A helical minibinder for a UPF0102 protein

The starting design is a 91-residue minibinder that lays its first helix across strands and loops of its target, the UPF0102 protein SAMN05660299_02097 from Bacillota. All structures and binding outcomes here are computed, not measured.

Target sequence: MKDKELGNLGESLAVKYLRNHGYTILIKNFRTRIGEIDIIAQKNNMIIFIEVKTRISFHYGRPSEAVEYRKQYKLKKVAEGYLTQKNSWNSPCRFDVIEVMAGADKNYRIHHIKNAFIVSY

Starting design: MTKAEIEVENKIDEALSDHEDALLEIQSSMQVLLRRLRKVIEEGPGSKAAKARIKSIFRKMRQLIAKRPRKIREHKARMKELYGERRRARQ

Predicted complex (target, then binder):
């Protein structure tokens, strides 16, 4: 399976997971000239910016790596674009990571890491 | 695991997730208010309009401060109920 096809499947599974857990999907693949955010969702009054990581589960026992600082900066700037465009700066927000892990049996496991890095605007 | 046991475990998982979401929302809402407060102070806190905004922000902060212990109490009560239900389902 090509990396793009694996990434698309991972995003589709993350969307399904989020909907099953009470999230409303606001937009997928939100882009600015600086970068993109894979999923923007809402639950209650909170806007959640979500990075999806899809990987094959050959590295069992290793904890999720934090989003690196350079990527965090890009994500923060793209999210600023969203909040400005939607005039939503008064809404609480957070950044989450969803890991989609493909097992050898074609089963997929979801690991939802809430508040994966702190945003101070 | 029986059907009743599975249903109770799902309720427990949902209650834990809902509680985490509620606390994160309070935390993030406080960060919004802190950002707004910082901006009012930086732009000049002395005008009548600025003072009114500061007063409004502090009122909202006090509401969030009161909300957190209430959410904790509600969660503890819910978990006590669910743990009792789990004990009965396991008999």
């Amino acid at each position: 399976m090509k990396d793009k096809e694996l990434g698309n499947l991972g995003e589709s599974l993350a969307v399904k997971y989020l909907r099953n857990h009470g999230y409303t999907i606001l937009i997928k693949n939100f882009r600015t000239r600086i970068g993109e955010i894979d999923i923007i969702a809402q639950k209650n009054n909170m806007i959640i910016f979500i990075e999806v990581k899809t990987r094959i589960s050959f590295h069992y026992g290793r904890p999720s790596e934090a989003v690196e600082y350079r990527k965090q900066y890009k994500l923060k700037k793209v999210a600023e674009g969203y909040l400005t465009q939607k005039n939503s700066w008064n809404s609480p927000c957070r950044f989450d990571v969803i890991e989609v892990m493909a097992g050898a049996d074609k089963n997929y496991r979801i690991h939802h890491i809430k508040n994966a890095f702190i945003v101070s605007y | 695991m029986t059907k009743a046991e599975i249903e109770v475990e799902n309720k427990i998982d949902e209650a834990l997730s809902d509680h985490e979401d509620a606390l994160l929302e309070i935390q993030s809402s406080m960060q919004v208010l802190l950002r707004r407060l910082r901006k009012v102070i930086e732009e000049g806190p002395g005008s009548k309009a600025a003072k009114a905004r500061i007063k409004s922000i502090f009122r909202k902060m006090r509401q969030l401060i009161a909300k957190r212990p209430r959410k904790i109490r509600e969660h503890k009560a819910r978990m006590k109920e669910l743990y009792g239900e789990r004990r009965r389902a396991r008999q």

At one end of the interface, binder Asp21 forms salt bridges with target Lys43, Arg94 and Lys114. Midway, binder Leu24, Glu25 and Ser28 cover a surface that includes target Met46, Pro92 and Arg94. Farther along, binder Val32, Arg35 and Arg38 meet the patch formed by target Trp89, Asn90 and Tyr121. Each trial makes substitutions in the parent, meaning the best binder so far. Residues belong to the binder unless marked as the target's.

Problem 1. Is p.Val32Ile a gain or a loss for binding?

Solution. A predicted loss, so the parent stays. Val32 rests against target Asn90, whereas the isoleucine variant cannot be placed reliably. The spot may have little room for an extra carbon.

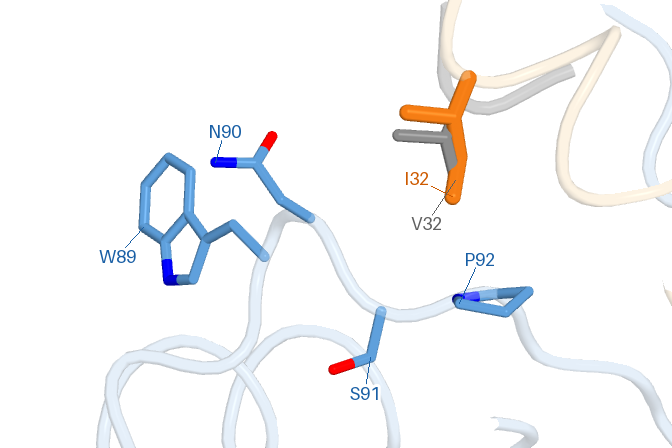
p.Val32Ile beside target Trp89, Asn90 and Pro92, with the old side chain gray, the new one orange and target residues blue. In every panel, a dashed line is a polar contact in that particular model; only those that persist from model to model count as bonds in the text.

Problem 2. Does p.Asp21Gln undermine what the parent does well?

Solution. Yes, severely, in the prediction. Asp21 pairs with three positively charged target side chains, and with glutamine no dependable binding arrangement emerges. Glutamine can form hydrogen bonds, but lacks the negative charge this cluster probably needs.

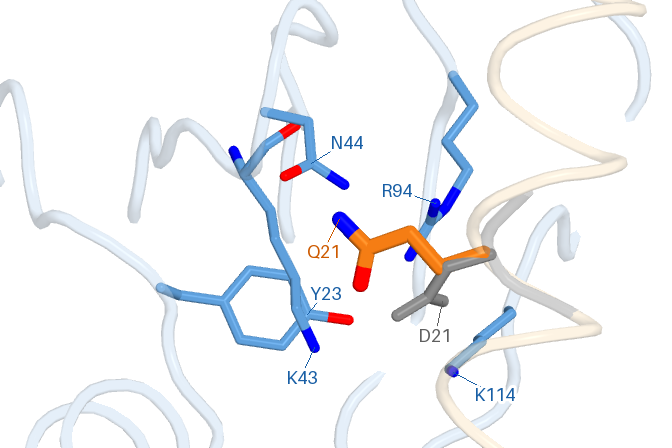
p.Asp21Gln, overlaid on the parent's pose, near target Lys43, Arg94 and Lys114.

Problem 3. What do p.Asp21Asn, p.Ser28Thr and p.Val32Leu do to affinity?

Solution. They lower predicted affinity sharply and leave the binder's position uncertain. Asparagine keeps the shape of Asp21 without its charge, threonine adds a branch where Ser28 hydrogen-bonds to the backbone of target Cys93, and leucine adds bulk beside target Asn90. Any of these could contribute.

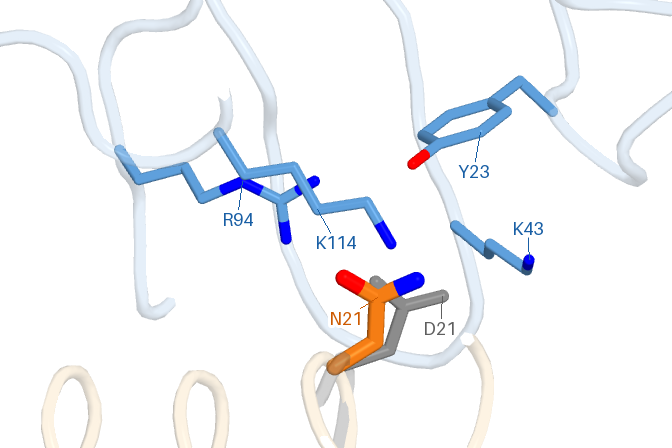
p.Asp21Asn, overlaid on the parent's pose, near target Tyr23, Lys43, Arg94 and Lys114.

Problem 4. Does p.Arg38Asn count as a gain or a loss?

Solution. A large predicted gain, and this variant becomes the parent. Arg38 hydrogen-bonds to the backbone of target Tyr121, while Asn38 makes no lasting contact, so the local change does not explain the result. The benefit may come from a shift in how the helix sits: Asp18 gains a salt bridge to target Lys43, Asp21 a hydrogen bond to target Tyr23, and the Ser17 backbone one to target Lys114.

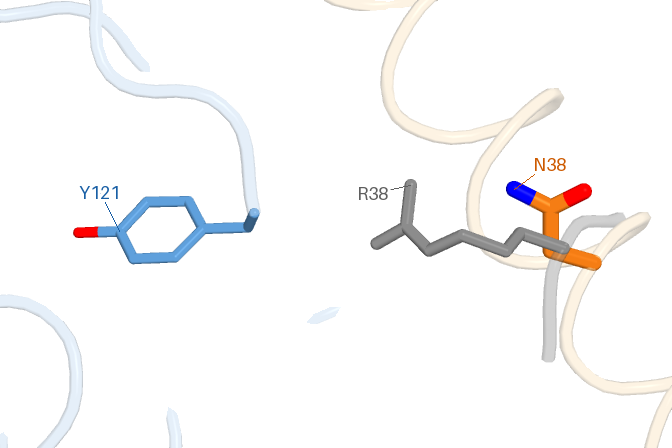
p.Arg38Asn beside target Tyr121.

Problem 5. Do p.Ser28Trp, p.Gln31Phe and p.Arg35Phe undermine the parent?

Solution. Yes, predicted binding is far worse, with no credible placement. In the parent, Ser28 lies against target Pro92, Gln31 has no stable partner, and Arg35 leans on target Trp89 and Tyr121 while hydrogen-bonding to the tryptophan's backbone. The aromatic rings may crowd the interface, and phenylalanine cannot supply that bond.

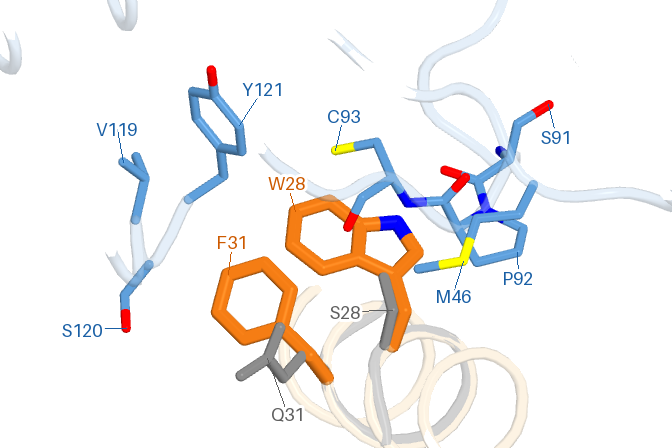
p.Ser28Trp and p.Gln31Phe, overlaid on the parent's pose, near target Met46, Pro92, Cys93 and Tyr121.

Problem 6. How do p.Ser28Gln, p.Arg36Gln and p.Asn38Arg affect affinity?

Solution. They raise predicted affinity, and all three are carried forward. Gln28 keeps serine's contact with target Pro92 and its bond to the backbone of target Cys93, and also nestles against target Met46 and Cys93. Gln36 hydrogen-bonds to target Asn90, which arginine only grazes. The restored Arg38 again reaches the backbone of target Tyr121. This trial alone cannot divide the credit.

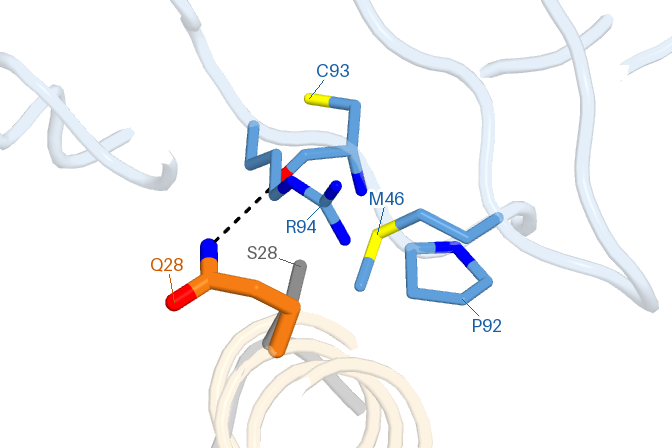
p.Ser28Gln beside target Met46, Pro92, Cys93 and Arg94.

Problem 7. Would you call p.Glu25Arg a gain or a loss?

Solution. A large predicted loss. Glu25 lies on target Met46 and hydrogen-bonds to the backbone of target Asn45, while the arginine variant finds no convincing fit. A long, positive side chain may be unwelcome so near target Lys43.

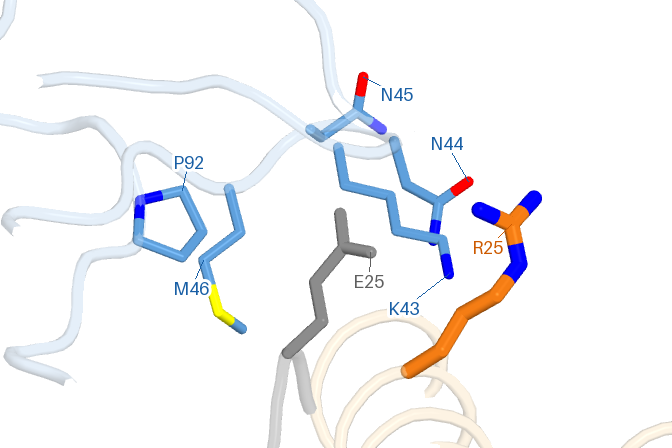
p.Glu25Arg beside target Lys43, Asn45 and Met46.

Problem 8. Does p.Gln36Arg undermine the parent's hold on the target?

Solution. Yes, the predicted hold is far weaker. Reverting to arginine trades the hydrogen bond to target Asn90 for a glancing touch. Asp21 also loses its bond to target Tyr23 and its close fit against target Lys43 and Lys114. This isolated reversal suggests that Gln36 matters to the gain in trial 6.

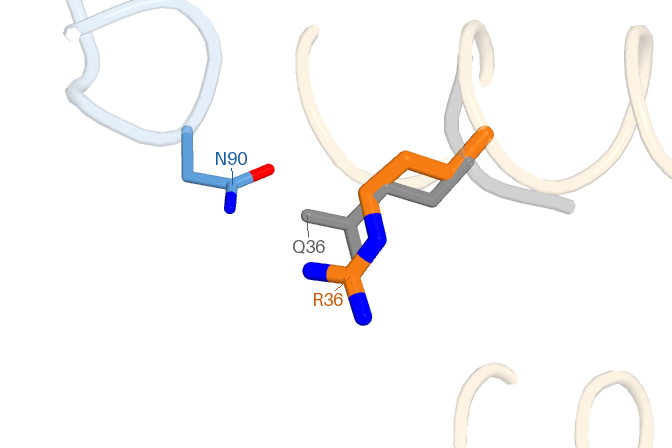
p.Gln36Arg beside target Asn90.

Problem 9. What happens to affinity with p.Ser29Phe, p.Arg35Met and p.Gln36Asn?

Solution. Computed affinity falls steeply. Phe29 covers target Asn45 and Pro92, where serine only brushes the proline, Glu25 gains a hydrogen bond to target Asn45, and Asn36 retains the one to target Asn90. However, Met35 keeps only target Tyr121, abandoning target Trp89, and the distant bonds gained in trial 4 disappear. Losing Arg35 is a plausible cause, though it is not isolated.

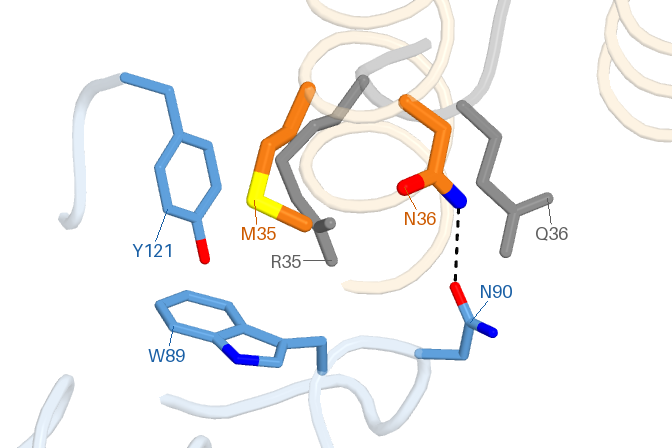
p.Arg35Met and p.Gln36Asn beside target Trp89, Asn90 and Tyr121.

Problem 10. Are p.Asp21Pro, p.Gln28His and p.Arg35Leu together a gain or a loss?

Solution. A large predicted loss, with no trustworthy model of the complex. Proline removes the charge behind the Asp21 salt bridges and tends to distort helices. Histidine puts a rigid ring where Gln28 fits against target Met46 and Pro92, and leucine cannot hydrogen-bond to target Trp89. Their separate costs are unknown.

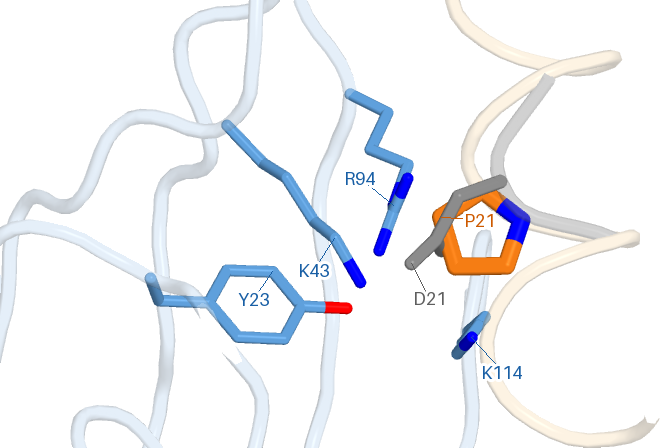
p.Asp21Pro, overlaid on the parent's pose, near target Tyr23, Lys43, Arg94 and Lys114.

Problem 11. Does p.Glu25Ser undermine what the parent achieves?

Solution. Yes, modelled binding suffers greatly. Serine loses the bond to the backbone of target Asn45 and scarcely reaches target Met46. The Asp18 salt bridge also goes, and Asp21 loosens against target Tyr23 and Lys43. Serine seems too short for this position.

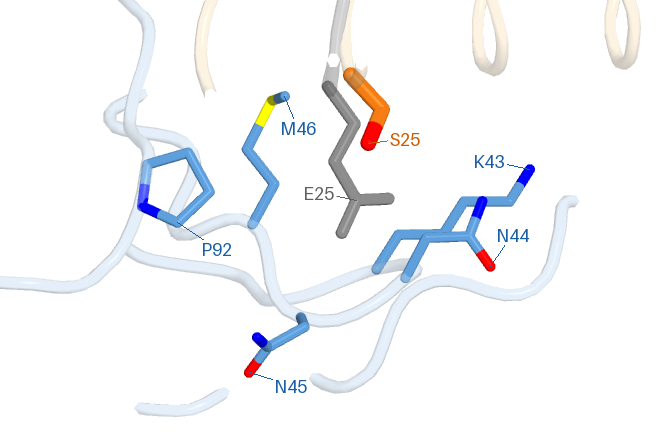
p.Glu25Ser beside target Lys43, Asn45 and Met46.

Problem 12. What does p.Val32Thr do to affinity?

Solution. It greatly lowers predicted affinity, and the binding geometry becomes unclear. Threonine resembles valine in shape but swaps a methyl for a hydroxyl at the contact with target Asn90. Together with trial 1, this suggests that both size and nonpolar character matter here.

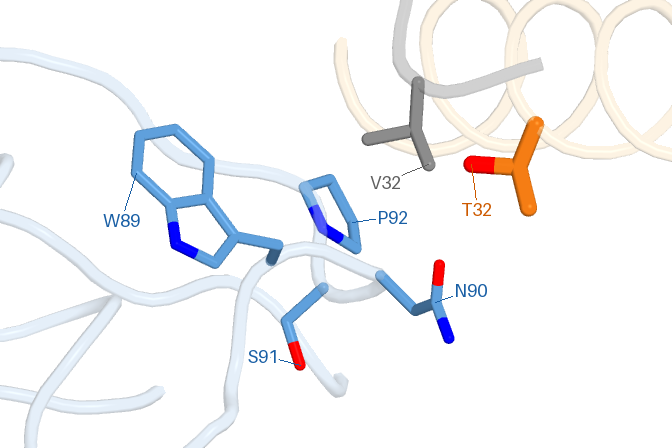
p.Val32Thr beside target Trp89, Asn90, Ser91 and Pro92.

Problem 13. Do p.Asp21Ser, p.Ser29Gln and p.Arg35Lys add up to a gain or a loss?

Solution. A large predicted loss, without a well-defined placement. Serine cannot replace the Asp21 salt bridges, and lysine keeps the charge of Arg35 but lacks the flat group suited to target Trp89 and Tyr121. Ser29 only skims target Pro92, so its replacement may matter less, although the effects cannot be separated.

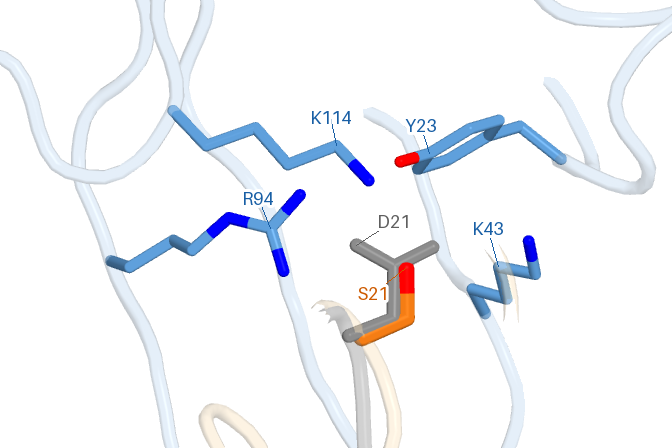
p.Asp21Ser, overlaid on the parent's pose, near target Tyr23, Lys43, Arg94 and Lys114.

Problem 14. Does p.Asp18Gly undermine the parent?

Solution. No, predicted binding roughly keeps pace, and the parent stays. Glycine gives up the salt bridge to target Lys43, which therefore looks dispensable. Asp21 keeps its own salt bridges but sheds the same contacts as in trial 8, so those alone are unlikely to explain that earlier drop.

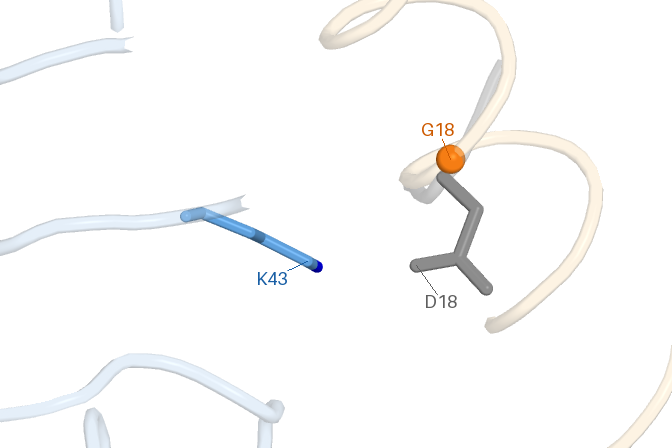
p.Asp18Gly beside target Lys43.

Problem 15. How does affinity respond to p.Met1Gln, p.Glu25Gln and p.Gln28Ala?

Solution. Predicted affinity holds about steady, and none is carried forward. Position 1, in a loop, has no persistent target contact either way. Gln25 still touches target Met46, and Ala28 target Met46 and Pro92, but both lose their hydrogen bonds to the target backbone. The bonds gained in trial 4 also vanish, while Arg35 gains one to target Asn90. Covering this nonpolar patch may matter more than the polar bonds around it.

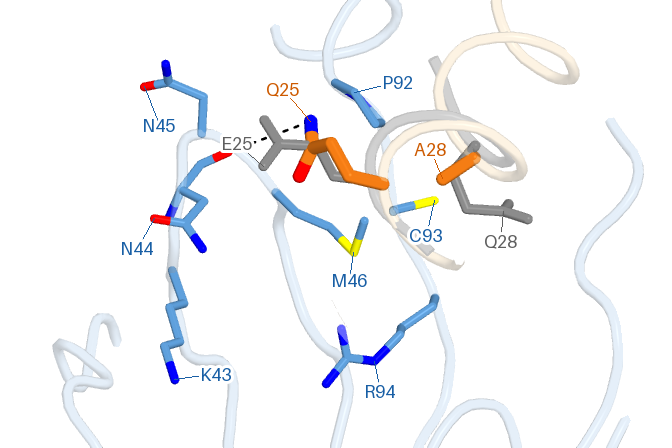
p.Gln28Ala and p.Glu25Gln beside target Asn45, Met46, Pro92 and Cys93.

Problem 16. Is p.Glu14His a gain or a loss for binding?

Solution. A predicted gain, and the substitution is kept. Glu14 has no consistent partner, whereas His14 settles against target Asn20 and His21, both in a helix. Neighboring Asp13 also gains a hydrogen bond to target His21. The ring probably helps by extending the interface onto this helix.

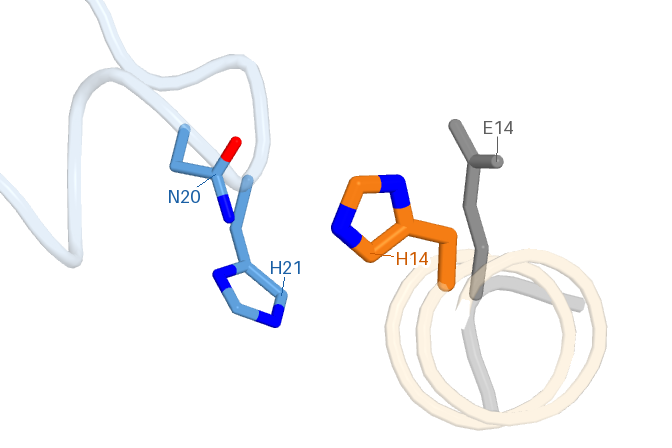
p.Glu14His beside target Asn20 and His21.

The best design overall comes from trial 16: MTKAEIEVENKIDHALSDHEDALLEIQQSMQVLLRQLRKVIEEGPGSKAAKARIKSIFRKMRQLIAKRPRKIREHKARMKELYGERRRARQ

It differs from the start by p.Glu14His, p.Ser28Gln and p.Arg36Gln. It is predicted to bind far better, and its interface is modelled with confidence.

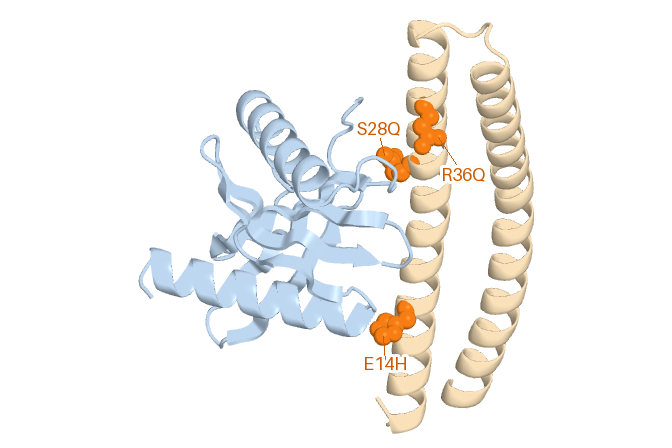
The whole final complex, with the target pale blue, the binder pale orange and side chains that differ from the start as orange spheres.

For this target, the predictions favor a helix anchored by a negative Asp21 among target Lys43, Arg94 and Lys114, with nonpolar Leu24 alongside. In the middle, they favor glutamate at 25 and glutamine at 28 to cover target Met46 and Pro92, though Gln25 and Ala28 are tolerated together. Against the target loop, they prefer small, nonpolar Val32 and a hydrogen-bonding Gln36 at target Asn90. Arg35 probably suits target Trp89 and Tyr121, although it is never changed alone. His14 adds a foothold on the target helix, while Asp18 and Arg38 appear dispensable.

The predictions argue against removing the charge at 21, placing arginine or serine at 25, making 32 larger or polar, returning arginine to 36, and loading 28, 31 and 35 with aromatic rings all at once.